Researcher: The target is a bacterial pyruvate/ketoisovalerate oxidoreductase catalytic domain-containing protein.

Target sequence: MRELRFHGRGGQGTVVASKLLAVALFREGRQVQSFPAFGVERRGAPVTAFLRVSDAPILLRCEIIEPDDLVILDATLLGATDVTAGLKPGGSILINAERPPDAYPDLSRRFRVATVDASGIAQRFGLGSKTQPIVNTAVLGALALTTELVTLDSVCDAIREEVPHQAEANVSAARAAAEAVQRAAEPTLLHV

Starting minibinder: MAIRRIGEGRYYIIERLPDGRYRLYFVASPKVPEEDFAEFEPEDIELLRRSGISAEELDEFLNF

Predicted structure:
Amino acid sequence: MRELRFHGRGGQGTVVASKLLAVALFREGRQVQSFPAFGVERRGAPVTAFLRVSDAPILLRCEIIEPDDLVILDATLLGATDVTAGLKPGGSILINAERPPDAYPDLSRRFRVATVDASGIAQRFGLGSKTQPIVNTAVLGALALTTELVTLDSVCDAIREEVPHQAEANVSAARAAAEAVQRAAEPTLLHV
Amino acid sequence: MAIRRIGEGRYYIIERLPDGRYRLYFVASPKVPEEDFAEFEPEDIELLRRSGISAEELDEFLNF
């Protein structure tokens, strides 16, 4: 079983990102569970969502406390809260950010960090507004590359199936993000 | 426990907790539960809104 936790802000498509990934994984024959964090949400406030994937039935129904992977849709959360809480040693983090992974040296020493400018990509393909781009599909394209949990083609097929507007622009954004994602060259410190 | 099947091995589950709160899950599996589950009722949606999930996030999750 593999467990992912998504961190974003209200209006950024955080909960939808987890459900899109679930659809993509299911298209590959995996068993999946996707759910929003239980609790109060406000627009602009931190939002958490979860995904479990397995080859067997998923009987767990609790929040994910010790994820294998993190997806950070809004890099401002790194300064506002400890989004890495409970991330397993050597776990992966994908960050929506312009800057490369070496701009996050404390994270890169502990975790496998990748970054992608999903906001710039979403703007380029006209997804959302200029000031509030919709980044979730681009982030999933990069995530397919960095985790190898799911193929990029399955992500694109899930987007065509589930996204009601601008499906092909969202597919283009996912593919562009997979090409643009930056990964740490080598882990600098992985032993704990 | 209530279920809503949306076809092709995809469904939602509402779970009632012992403290009276509810949890909502999207599930996709090749083996859908064969038990005779109730469909979602308007009361189920209303109870979910009282569990702390925002109306906006709930609508996005259910209607995506």

Modeller: Every structure and every statement about binding here comes from a computed prediction, not a measurement.

Researcher: The first variant changes binder Phe26 to Gln. This strand residue rests against target Lys19, Ala22, Val23 and Ser34, and its backbone hydrogen-bonds to that of Ser34. What happens?

Modeller: It is predicted to bind far more weakly than the start, and can no longer be placed reliably on the target. Polar glutamine probably cannot replace the ring against this largely nonpolar patch.

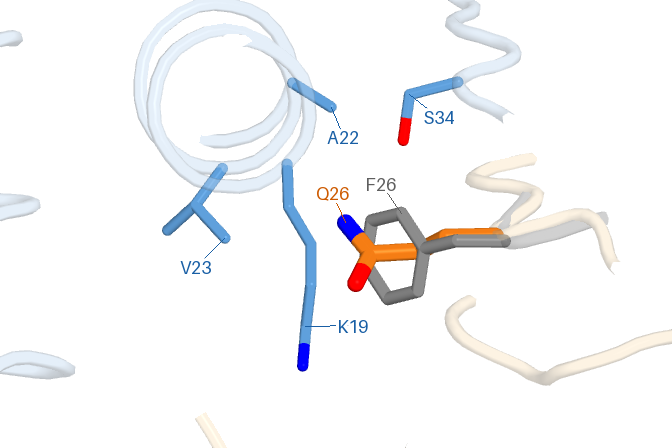
Binder Phe26 to Gln, with the old side chain gray, the new one orange, and target Lys19, Ala22, Val23 and Ser34 blue. These views use one predicted model apiece and draw its polar contacts as dashes; a bond that most other predictions lack is treated as absent in the text.

Researcher: What about binder Pro30 to Arg, in a loop touching target Phe26 and Gln31?

Modeller: Predicted binding is about the same. Arginine only grazes target Phe26 and Gly29, suggesting that proline's packing matters little.

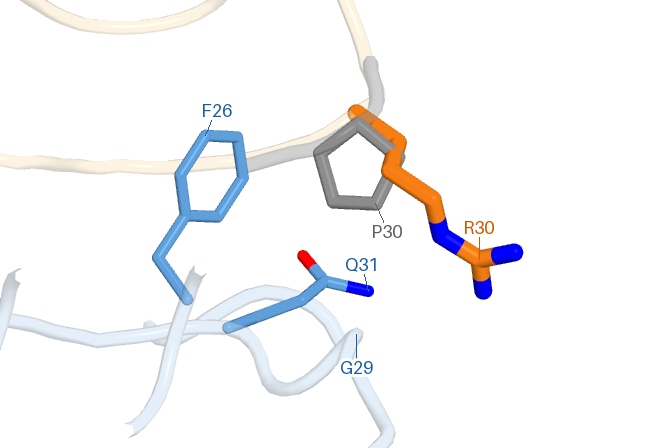
Binder Pro30 to Arg, beside target Phe26, Gly29 and Gln31.

Researcher: The binder's last residue lies against target Val16, Leu20 and Val163. How does Phe64 to Val fare?

Modeller: It is expected to bind about as tightly as the start. Valine keeps no lasting contact, but binder Glu35 gains a salt bridge to target Arg61 and binder Ile53 meets target Pro36, which may compensate.

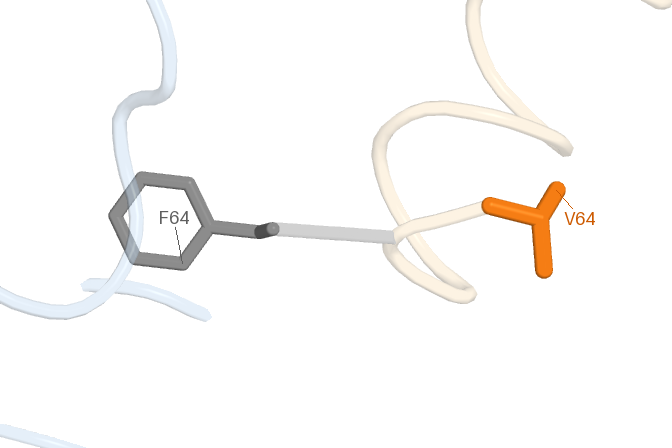
Binder Phe64 to Val, with the old binder superimposed on the new pose and no target residue near enough to show.

Researcher: Binder Arg10, on a strand, touches target Phe26, sits near the like-charged Arg27 and forms salt bridges with Glu161 and Glu162. What does Arg10 to Gly do?

Modeller: The variant is predicted to bind much more weakly, with no dependable arrangement of the complex. Losing both charge pairing and packing is a likely cause, and glycine may also loosen the strand.

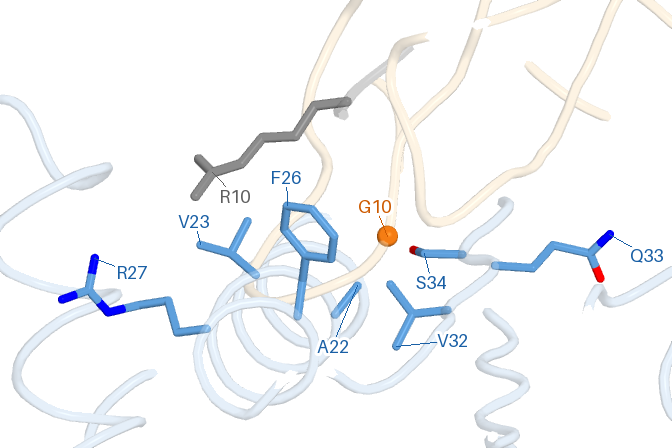
Binder Arg10 to Gly, overlaid on the earlier pose, with target residues including Val23, Phe26 and Arg27.

Researcher: And binder Tyr12 to Ala, on the same strand? The tyrosine hydrogen-bonds to target Lys19.

Modeller: Modelled binding is far weaker, and the binder's placement becomes uncertain. Alanine presumably lacks both the reach to engage the lysine and the bulk to fill the space beside it.

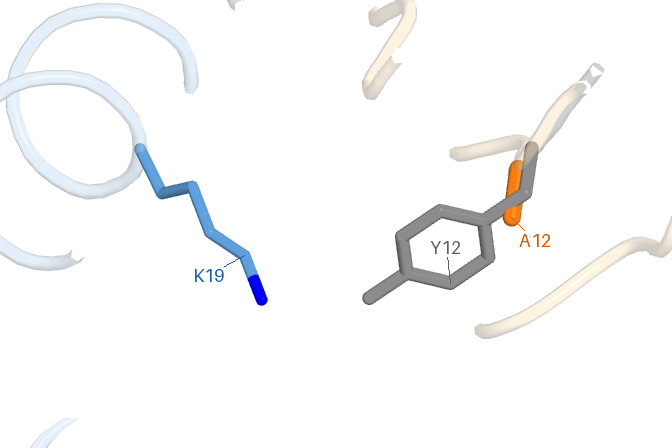
Binder Tyr12 to Ala, next to target Lys19.

Researcher: Binder Tyr25, a strand residue, lies against target Gln33, Phe35 and Arg61 and hydrogen-bonds to the Arg61 backbone. What comes of Tyr25 to Ile?

Modeller: The prediction hardly moves, so the start remains the running best. Isoleucine keeps those neighbours without the hydrogen bond, and binder Arg23 gains packing against target Arg61. Nonpolar contact seems to matter more here than the hydroxyl.

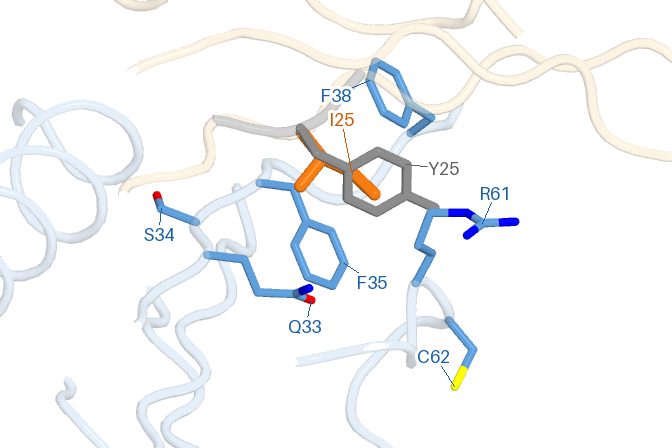
Binder Tyr25 to Ile, among target residues including Gln33, Phe35 and Arg61.

Researcher: Along that strand, binder Arg23 touches target Phe38 and hydrogen-bonds to the backbone of target Arg61. What about Arg23 to Met?

Modeller: This variant is predicted to bind more tightly and becomes the running best. Methionine contacts both target Phe35 and Phe38, while binder Tyr25 gains a hydrogen bond to the backbone of target Cys62. A flexible, nonpolar side chain probably suits these aromatic rings better than a charged one.

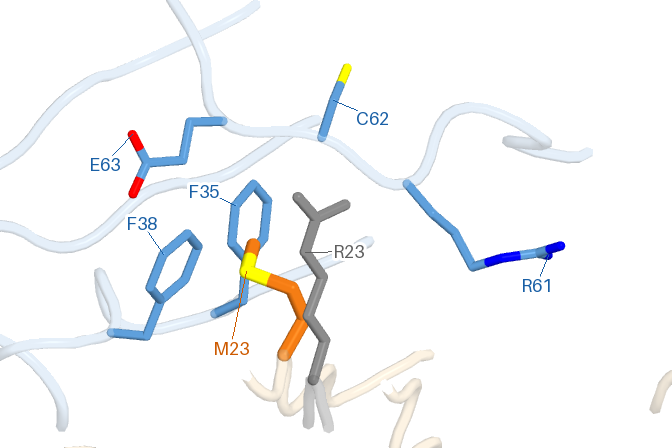
Binder Arg23 to Met, with target Phe35, Phe38, Arg61, Cys62 and Glu63.

Researcher: In that design, binder Arg10 still pairs with target Glu161 and Glu162. How does Arg10 to Ile compare?

Modeller: It is predicted to bind more weakly. Isoleucine settles against target Phe26 but cannot form the salt bridges, which suggests that packing alone does not replace the charge.

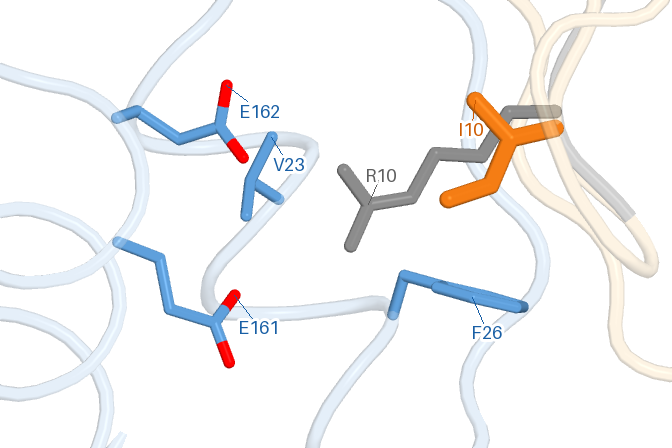
Binder Arg10 to Ile, near target Val23, Phe26, Glu161 and Glu162.

Researcher: Binder Tyr25 now hydrogen-bonds to the backbones of target Arg61 and Cys62, besides touching Gln33, Phe35 and Arg61. What does Tyr25 to Phe give?

Modeller: Tighter predicted binding, so it joins Met23 in the running best. The ring keeps its packing partners and loses the hydrogen bonds. Binder Ile13 now reaches target Arg61, and binder Met23 reaches target Cys62 and Glu63. Dropping the hydroxyl may let the surfaces close together, with the ring filling space that isoleucine could not, although the isoleucine variant still has Arg23 and is not directly comparable.

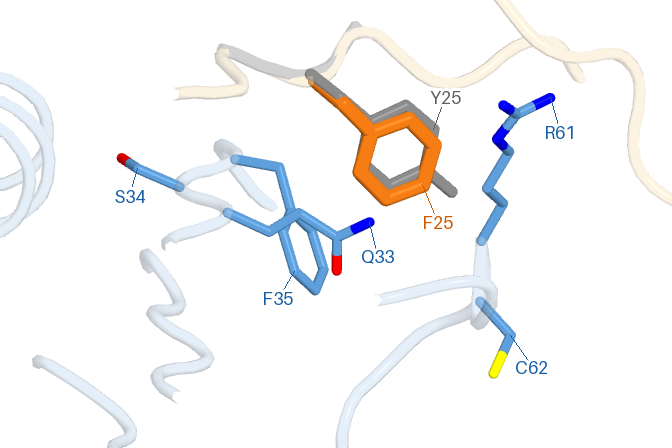
Binder Tyr25 to Phe, with target Gln33, Ser34, Phe35, Arg61 and Cys62.

Researcher: In a binder loop, Ser29 hydrogen-bonds to target Gln31. What about Ser29 to Tyr?

Modeller: Against the running best, it is predicted to bind more weakly. Tyrosine leans on target Gln31 and hydrogen-bonds to the backbone of target Ile58 instead, while binder Phe64 loses a backbone hydrogen bond to target Lys19. The new contacts apparently do not repay those losses.

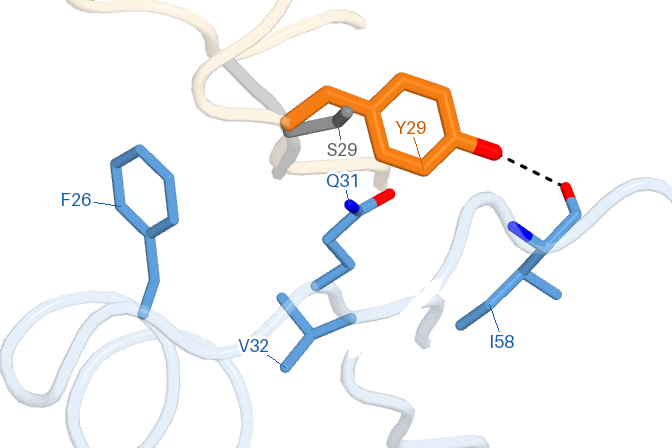
Binder Ser29 to Tyr, beside target Phe26, Gln31, Val32 and Ile58.

Researcher: And binder Phe37 to Tyr, at a loop position that only brushes target Arg61?

Modeller: Computed binding is essentially unchanged. Tyrosine finds no steady partner, and binder Ile13 loses its contact with target Arg61. Position 37 looks peripheral.

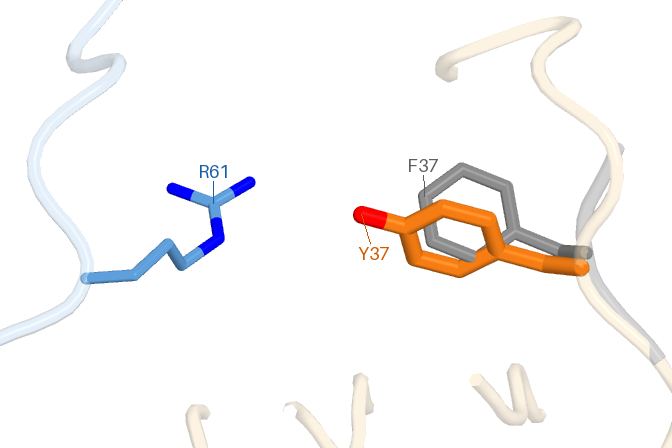
Binder Phe37 to Tyr, with target Arg61.

Researcher: Binder Gly9, also in a loop, makes glancing contact with target Phe26. What does Gly9 to Ser do?

Modeller: It is predicted to bind about as well as the running best. Serine rests against that ring, and binder Glu8 is no longer close to the like-charged target Glu161. Both changes look helpful, so the contacts do not explain the level result.

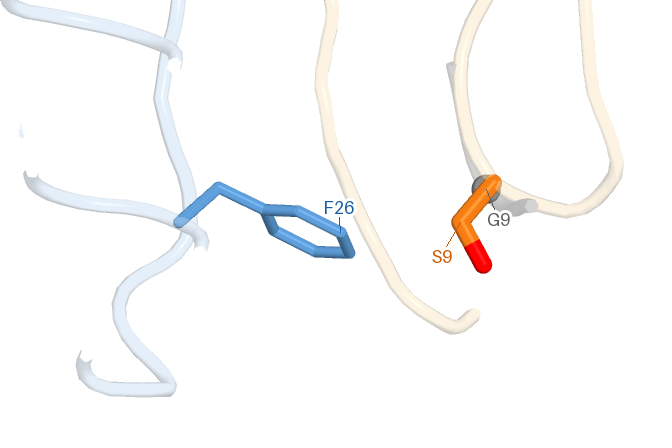
Binder Gly9 to Ser, next to target Phe26.

Researcher: On the binder's second helix, Glu57 currently touches target Val47. How does Glu57 to Thr fare?

Modeller: The variant is predicted to bind more tightly, and the substitution is carried forward with Met23 and Phe25. Threonine sits against target Pro36 and hydrogen-bonds to target Glu41 through both side chain and backbone. Binder Ile53 also meets Pro36. A short, neutral hydroxyl side chain probably suits the acidic Glu41 better than another acid does, even though binder Glu56 now lies near that charge.

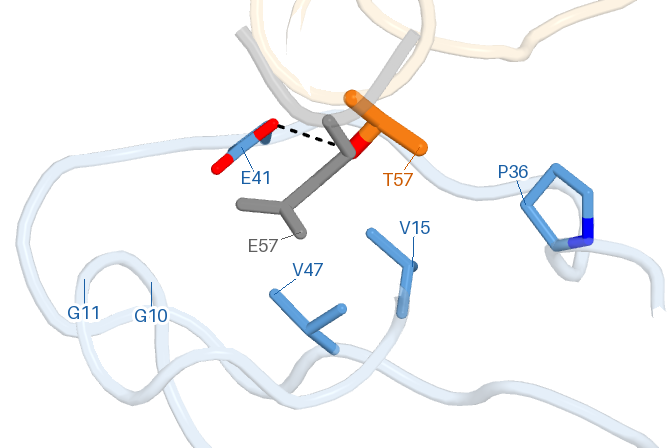
Binder Glu57 to Thr, with target residues including Val15, Pro36, Glu41 and Val47.

Researcher: What about binder Ala55 to Lys, on the same helix? The alanine has no persistent target contact.

Modeller: Predicted binding stays level. Lysine finds no lasting contact either, so this position probably lies outside the interface.

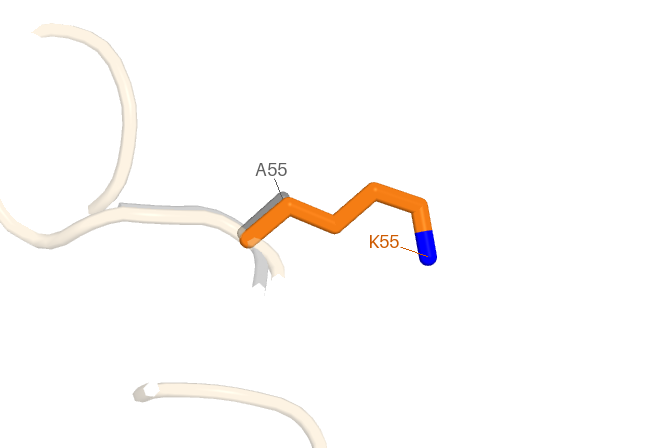
Binder Ala55 to Lys, with no target residue near enough to show.

Researcher: In the running best, binder Arg10 touches target Phe26 and pairs with Glu161 and Glu162. What does Arg10 to Ile do in this setting?

Modeller: Once again, it is predicted to bind more weakly. Isoleucine retains only the contact with target Phe26, pointing to the lost salt bridges as the cost. That remaining packing may be why the drop is smaller than with glycine.

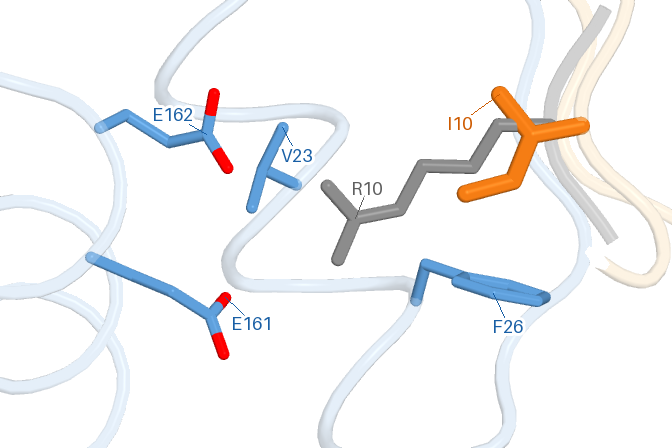
Binder Arg10 to Ile, with target Val23, Phe26, Glu161 and Glu162.

Researcher: And binder Ser29 to Asp, where the serine hydrogen-bonds to target Gln31?

Modeller: Weaker binding is predicted. Aspartate touches Gln31 but, like tyrosine, does not hydrogen-bond to it. Serine's small hydroxyl seems to have the geometry for that bond.

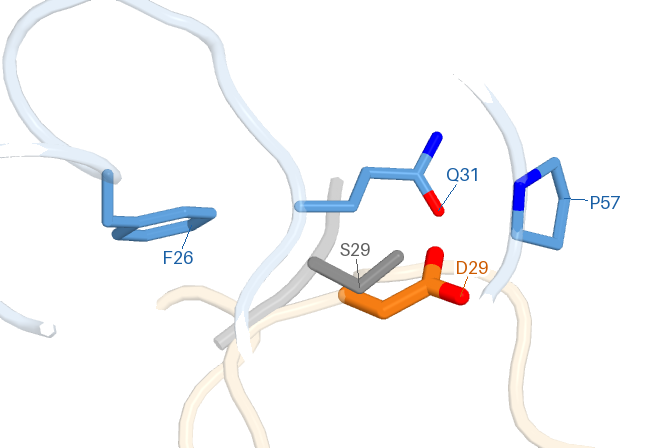
Binder Ser29 to Asp, near target Phe26, Gln31 and Pro57.

Researcher: Which design is best overall?

Modeller: The one combining Arg23 to Met, Tyr25 to Phe and Glu57 to Thr. It is predicted to bind far more tightly than the start, with a confidently modelled interface.

Final sequence: MAIRRIGEGRYYIIERLPDGRYMLFFVASPKVPEEDFAEFEPEDIELLRRSGISAETLDEFLNF

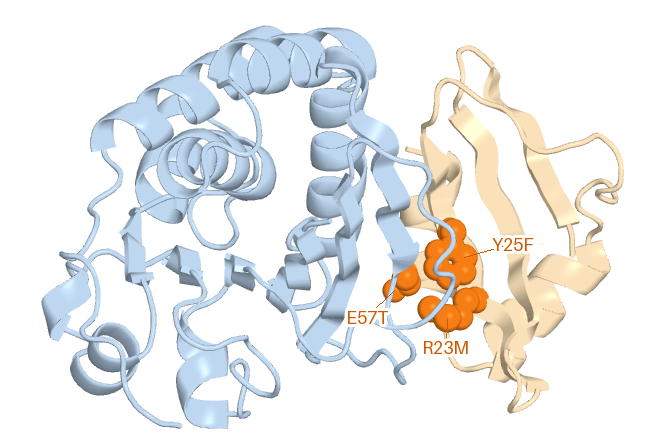
The whole final complex, with the target pale blue, the binder pale orange and side chains that differ from the start as orange spheres.

Researcher: What does this target want from a binder?

Modeller: The predictions favor a binder strand whose backbone pairs with target Val32 and Ser34 and whose side chains offer nonpolar packing. That means binder Phe26 against the target helix around Ala22 and Val23, binder Phe25 against target Gln33, Phe35 and Arg61, and binder Met23 against target Phe35 and Phe38.

Around that core, they favor specific polar partners on the binder: a positive Arg10 for target Glu161 and Glu162, Tyr12 for target Lys19, a small Ser29 for target Gln31, and a neutral Thr57 for target Glu41.

Binder positions 9, 30, 37, 55 and 64 tolerate the substitutions tried, without predicted gain. The changes to avoid are replacing Ser29 with a bulky or acidic residue, removing the charge at position 10 and, costliest in the predictions, cutting Arg10 or Tyr12 down to a tiny residue or trading the binder's Phe26 ring for polar glutamine.